# Predicted Effects of Sequence Edits in a Nanobody Against a CII Family Regulator

## Starting design and binding site

The target was a CII family transcriptional regulator from Burkholderiales, possibly a single domain of it; proteins of this family bind DNA and control transcription. The binder was a nanobody of 123 residues. Structures and outcomes alike were computed, not measured: every effect below is a model-based prediction, and none has been checked by experiment. Numbering runs sequentially along each chain and does not follow an antibody scheme.

Target sequence: MTAVSATVAERSRKAQSLALQRISATGQNTIADEIGLSAATVSRWVGEDLERACQVLSAAGLKLVPAEMQCFPPRKVAILMELARDHLNQLETVEQLQWE

Starting design: QVQLVESGGGLVQAGGSLRLSCAASESISGFDQLGWFRQAPGPEREFVATIITDNGVTYYRNSVKGRFTISRDNAKNTVYLQMNNMKPEDTAVYYCAAYLVDPSYGGGGEDYWGQGTQVTVSS

In the starting model, the nanobody sat mainly on the target's helices. In CDR1, binder Gln33 packed on target Ser17 and hydrogen-bonded to its backbone and to target Gln21. In CDR2, binder Tyr59 lay against target Leu20, Ser24 and Val46. CDR3 ran along target Arg13, Lys14 and Ser17. Framework residues contributed too: binder Phe47 packed on target Gln16 and Leu20, Arg61 formed a salt bridge with target Glu51, and Asn62 bonded with target Arg44, Gly47 and Glu48.

Each variant below is compared with the reference, meaning the best design up to that point.

## CDR3 beside Arg13 and Lys14

One variant paired two CDR3 edits, Tyr105 to Phe and Asp111 to Gly. Its predicted affinity fell sharply, and the starting design remained the reference. Tyr105 had only brushed target Met69, while Asp111 lay near target Arg13, Lys14 and Ser17. The model no longer placed the variant dependably, so its new contacts are unknown. Loss of a negative charge beside two basic residues may have contributed, but the edits were not separated.

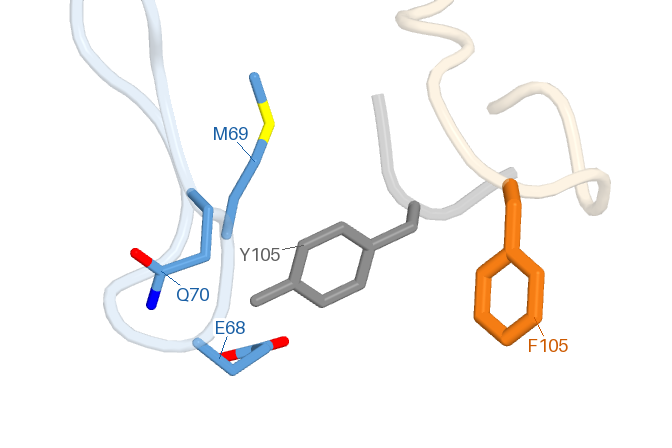
Tyr105 to Phe near target Glu68, Met69 and Gln70, with the old side chain gray, the new one orange and target residues blue; the variant is laid onto the earlier pose. In every panel, a dashed line is a polar contact in that particular model; a bond that most other predictions lack is treated as absent in the text.

Asp54 to Ser in CDR2 came together with Tyr99 to Leu in CDR3. This variant was predicted to bind better and became the reference. Ser54, like Asp54, only grazed target Gln21. Tyr99 had packed on target Ser17, whereas Leu99 made just light contact with target Arg13 and Ser17. These local contacts do not explain the gain, and neither edit can be credited alone.

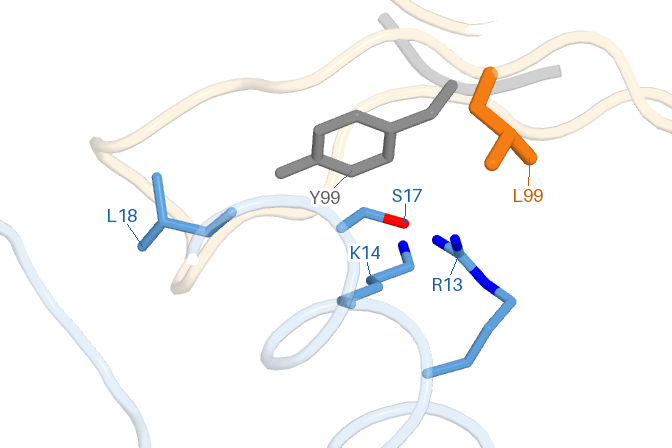
Tyr99 to Leu, with target Arg13, Lys14, Ser17 and Leu18.

The next variant joined Leu99 to Gly with Asp111 to Tyr. The modelled interface deteriorated badly, and both edits were dropped. In the reference, Asp111 formed a salt bridge with target Arg13, which an uncharged tyrosine cannot replace; that is a plausible part of the loss. Gly99 also removed the leucine side chain, and with no reliable pose for the variant the two effects cannot be divided.

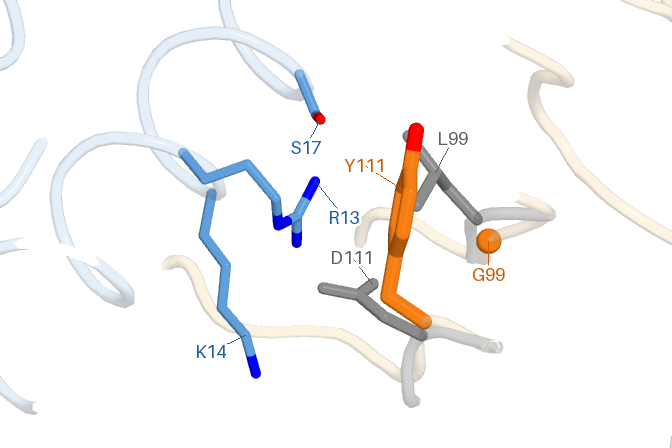
Leu99 to Gly and Asp111 to Tyr near target Arg13, Lys14 and Ser17, laid onto the earlier pose.

## CDR2 against Leu20, Ser24 and Val46

Tyr59 to Phe was a single edit in CDR2. Computed binding went up, and Phe59 was carried forward. The tyrosine had packed on target Leu20, Ser24 and Val46 and hydrogen-bonded to the backbone of Ser24. Phenylalanine gave up that bond but kept the packing and added target Ile23. The less polar ring probably suits this largely hydrophobic surface better.

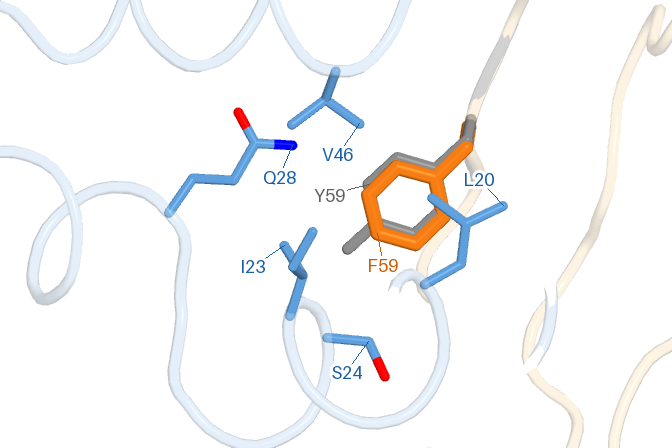
Tyr59 to Phe, with target Leu20, Ile23, Ser24, Gln28 and Val46.

Ser54 to Ile, also in CDR2, left predicted affinity essentially unchanged, so Ser54 stayed in the reference. Both side chains merely skimmed target Gln21. With so little contact before or after, a larger hydrophobic group apparently had nothing substantial to pack against.

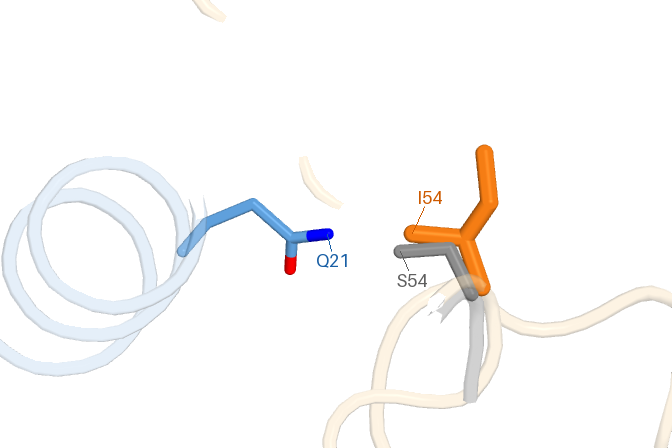
Ser54 to Ile beside target Gln21.

Ile52 to Val in CDR2 was combined with Asp111 to Gly in CDR3. The variant was predicted to bind far worse and was not kept. Ile52 had packed on target Gln21 and Ser24, and Asp111 had held its salt bridge with target Arg13. Valine is only slightly smaller than isoleucine, whereas glycine removes the charge entirely, so the second edit may have mattered more. Without a trustworthy pose, that remains an inference.

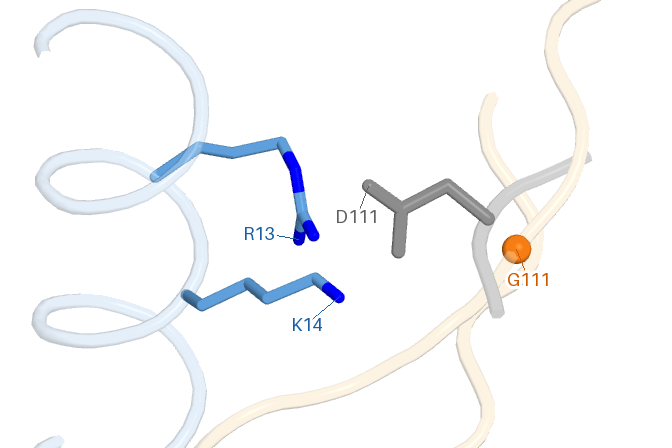
Asp111 to Gly near target Arg13 and Lys14, laid onto the earlier pose.

## Where CDR2 and CDR3 meet the helices

Phe59 to Val and Val101 to His were made together, one in CDR2 and one in CDR3. Predicted affinity dropped steeply, and the reference stood. Val59 retained packing only on target Leu20, losing Ile23, Ser24 and Val46. His101 kept target Gln21 but lost Ser17 and Leu18. Binder Glu46 also came close to target Glu51, a pairing of like charges. The shrunken hydrophobic contact is a likely cause, shared between the edits in unknown proportion.

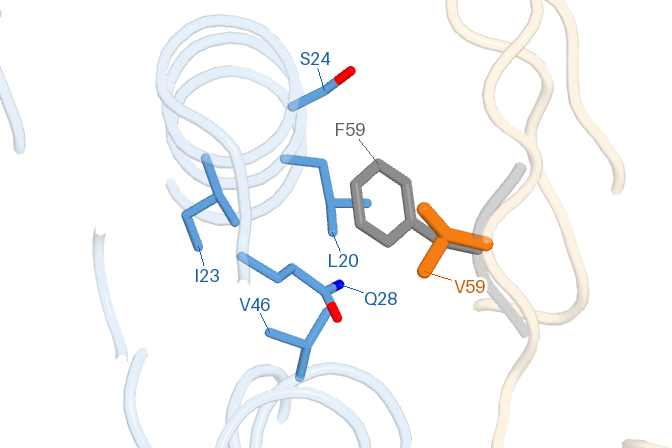
Phe59 to Val, with target Leu20, Ile23, Ser24, Gln28 and Val46.

Asp102 to Gln, a single CDR3 edit, made no clear difference to computed binding and was not adopted. Neither residue held a steady contact with the target, which fits the flat result.

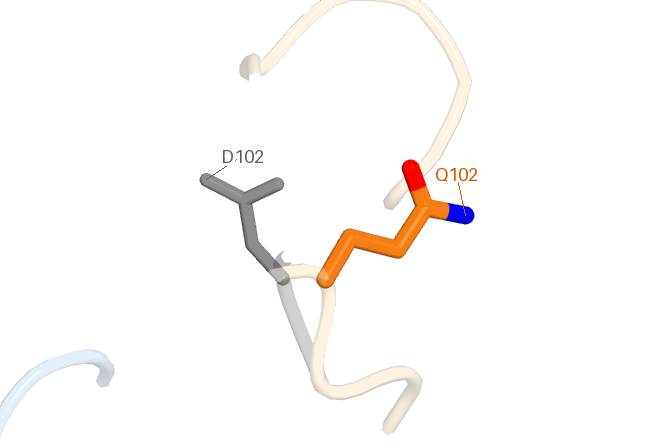
Asp102 to Gln, with no target residue close enough to be drawn.

The following variant changed two CDR3 residues, Leu100 to Ser and Asp102 to Glu. The modelled interface improved, and both edits entered the reference. Residue 100 touched nothing steadily in either form. Glu102, however, packed on target Gln21 and formed a salt bridge with target Arg22, which the shorter aspartate had not done. That new charge pairing may explain the gain, although the part played by Ser100 is unresolved. The improvement came despite loss of the backbone hydrogen bond from binder Gly109 to target Lys14 and a close approach of binder Glu46 to target Glu51.

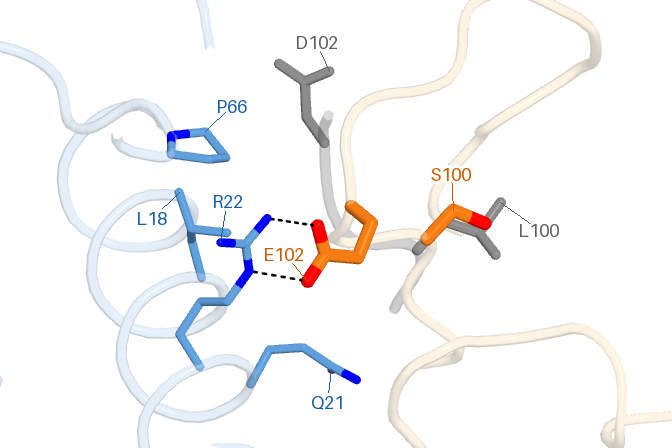
Leu100 to Ser and Asp102 to Glu, with target Leu18, Gln21, Arg22 and Pro66.

Asp32 to Tyr in CDR1 was paired with Val101 to Leu in CDR3. Predicted affinity fell, and neither edit was retained. Residue 32 only grazed target Gln21 before and after. Val101 had packed on target Ser17, Leu18 and Gln21, but Leu101 held no steady contact, and Glu102 lost both its packing and its salt bridge. New contacts from binder Asn55 to target Ser24 and from binder Pro103 to target Leu18 did not compensate. The bulkier leucine may have fitted poorly, though the tyrosine's share is unknown.

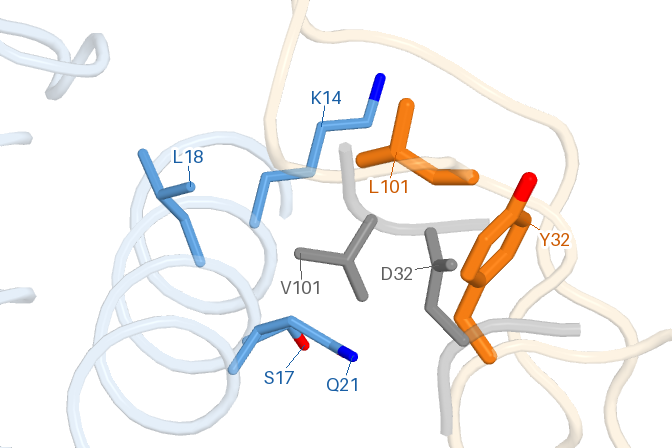
Asp32 to Tyr and Val101 to Leu, with target Lys14, Ser17, Leu18 and Gln21.

## CDR1 at Ser17 and Gln21

Gln33 to Asp was made alone in CDR1. It is expected to hurt binding severely, and Gln33 stayed. The glutamine had packed on target Ser17 and bonded to its backbone and to target Gln21; aspartate kept only a hydrogen bond to Ser17. Packing by binder Ile52 on target Ser24 and by Val101 on target Gln21 also disappeared. A new salt bridge between binder Asp111 and target Lys14 did not rescue the variant. The shorter, charged side chain was probably a poor substitute for a neutral amide.

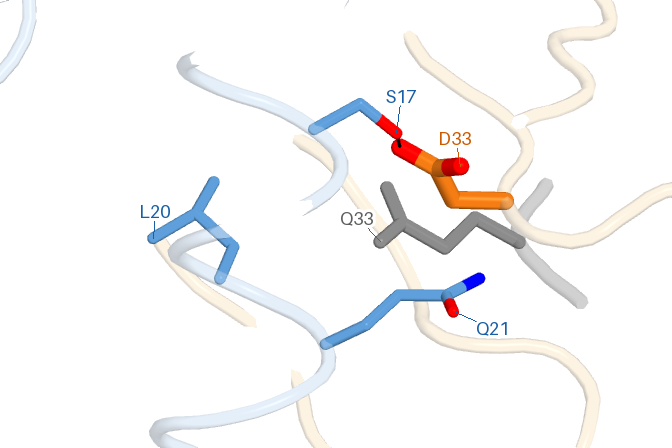
Gln33 to Asp, with target Ser17, Leu20 and Gln21.

Gln33 to Leu accompanied Phe59 to Glu. Computed binding went down by a wide margin, and the reference was unchanged. Leucine cannot form the side-chain hydrogen bonds of Gln33, and glutamate would put a charge where Phe59 had packed on target Leu20, Ile23, Ser24 and Val46. Either change could plausibly do harm, but the variant had no dependable pose and the two were not isolated.

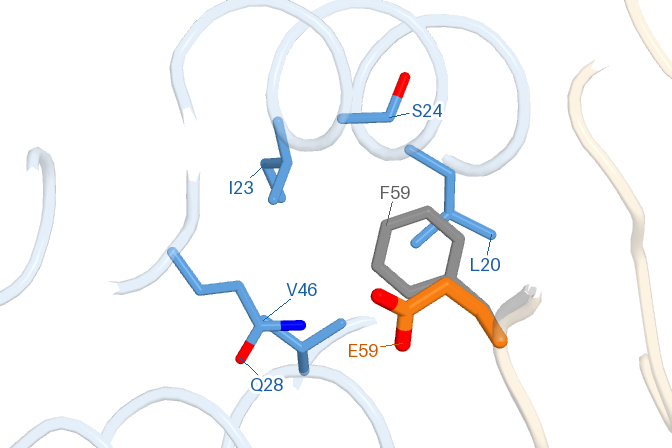
Phe59 to Glu near target Leu20, Ile23, Ser24, Gln28 and Val46, laid onto the earlier pose.

## The CDR2 ring and its neighbors

Phe59 to Ser and Glu102 to Gly were introduced together. The variant was predicted to bind much worse and was set aside. One edit replaced a large hydrophobic ring with a small polar group; the other removed the side chain that packed on target Gln21 and paired with target Arg22. Both losses are plausible causes, but the placement was too uncertain to weigh them.

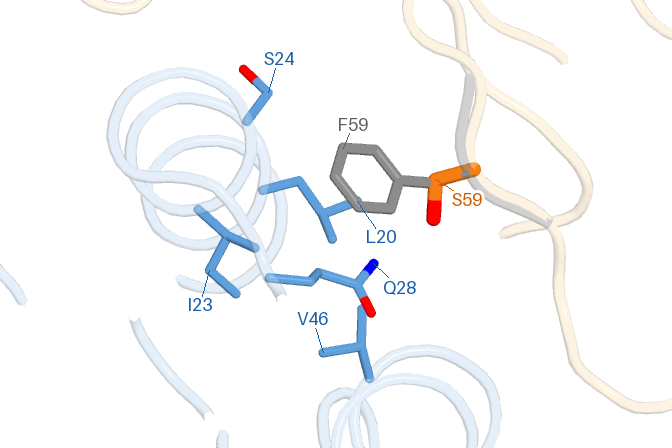
Phe59 to Ser near target Leu20, Ile23, Ser24, Gln28 and Val46, laid onto the earlier pose.

Asn55 to Ala and Phe59 to Met, both in CDR2, formed another pair. The modelled interface deteriorated, though not drastically, and the reference was kept. Met59 still packed on target Leu20 and Ser24 but lost Ile23 and Val46. Residue 55 made only light contact in both forms. Packing by binder Gln33 on target Ser17 and by Val57 on target Ser24 was lost as well. Methionine is hydrophobic but lacks an aromatic ring, which may be why it covered less of the patch.

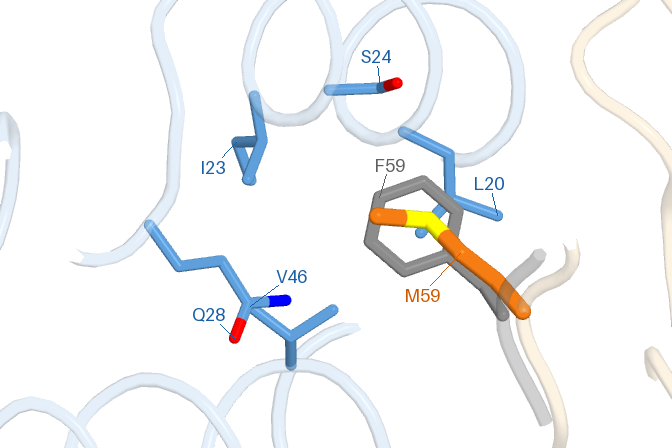
Phe59 to Met, with target Leu20, Ile23, Ser24, Gln28 and Val46.

## CDR1 and the neighboring CDR3 residue

Asp32 to Gln was combined with Gln33 to Glu. Predicted affinity fell heavily, and both original residues remained. Residue 32 again only skimmed target Gln21. Glu33 kept its packing and a hydrogen bond to target Ser17 but lost the one to Gln21, while Glu102 stopped packing on Gln21. Exchanging a neutral amide for a negative charge probably disfavored the site, with any effect of Gln32 left open.

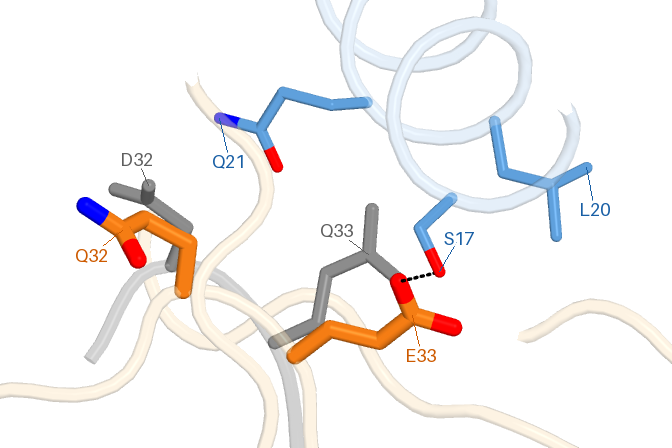
Asp32 to Gln and Gln33 to Glu, with target Ser17, Leu20 and Gln21.

Leu99 to Arg stood alone in CDR3. It was predicted to bind worse, so Leu99 was retained. Arginine actually gained packing on target Lys14 and Ser17, but binder Val101 lost its packing on Ser17 and binder Glu44 lost target Val4. Placing a positive charge near target Arg13 and Lys14 likely offset the added contact.

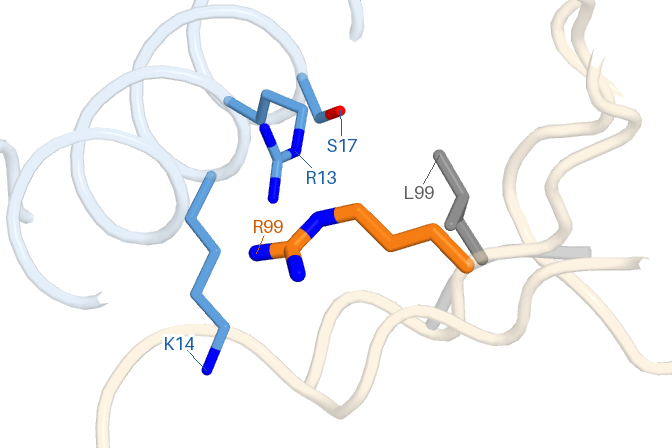
Leu99 to Arg, with target Arg13, Lys14 and Ser17.

Gln33 to Asn, another single edit, also lowered computed binding, and the reference kept Gln33. Asparagine held the hydrogen bond to the backbone of target Ser17 but lost the packing there and the bond to target Gln21. New contacts elsewhere, including Ile52 on target Leu20, did not make up the difference. Asparagine has the same amide but is shorter, which probably limited its reach.

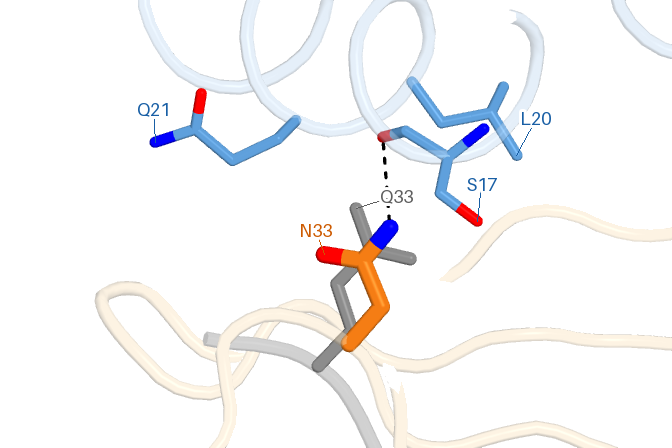
Gln33 to Asn, with target Ser17, Leu20 and Gln21.

Asn55 to Tyr in CDR2 was joined to Leu99 to Ala in CDR3. The variant is expected to bind far worse, and neither edit was accepted. Asn55 had lightly touched target Ser24 and Ala25, and Leu99 target Arg13 and Ser17. Such slight contacts do not account for so large a drop, and the model offered no reliable pose to clarify it.

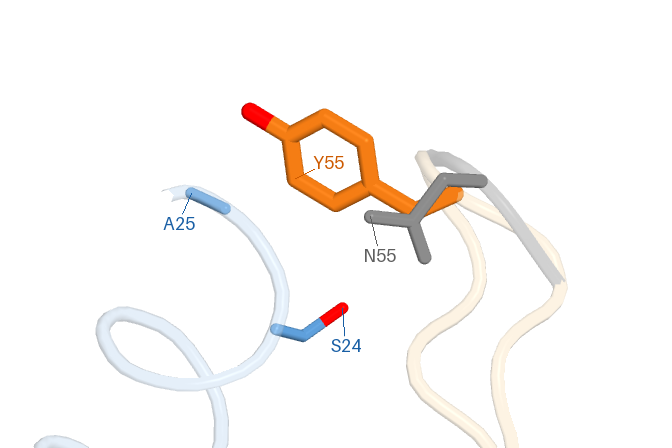
Asn55 to Tyr, with target Ser24 and Ala25.

## Final design and what the target favors

The best design overall was the variant that introduced Ser100 and Glu102. It differed from the start by Asp54 to Ser, Tyr59 to Phe, Tyr99 to Leu, Leu100 to Ser and Asp102 to Glu, and its predicted affinity was far higher.

Final design: QVQLVESGGGLVQAGGSLRLSCAASESISGFDQLGWFRQAPGPEREFVATIITSNGVTFYRNSVKGRFTISRDNAKNTVYLQMNNMKPEDTAVYYCAALSVEPSYGGGGEDYWGQGTQVTVSS

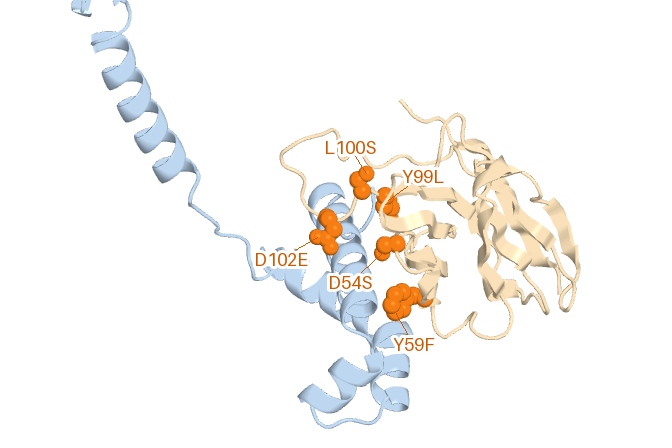
The whole final complex, with the target pale blue, the binder pale orange and the side chains that differ from the start shown as orange spheres.

The predictions favor a binder that covers the helical surface with a hydrophobic center and matched polar contacts around it. Position 59 calls for a large aromatic side chain against target Leu20, Ile23, Ser24 and Val46. Phenylalanine surpassed tyrosine in a direct comparison; valine, methionine, serine and glutamate all appeared in weaker variants, though always with a second edit. Position 33 favors glutamine, whose length and neutral amide serve target Ser17 and Gln21. Asparagine and aspartate each did worse alone, so neither the amide nor a hydrogen bond to Ser17 is enough by itself.

In CDR3, valine at position 101 looks well matched to target Ser17, Leu18 and Gln21, and glutamate at 102 to target Arg22, but these lessons rest on paired edits. Acidic Asp111 also appears valuable opposite target Arg13, with the same caution. At position 99, leucine is favored over arginine, and positive charge there is best avoided. Position 54 seems tolerant, since serine and isoleucine scored alike.

Framework residues Phe47, Arg61, Asn62 and Trp113 also line the modelled interface, but they were never varied, so their importance remains an inference from contacts. The close approach of binder Glu46 to target Glu51 persists in the final model and is a possible weak point.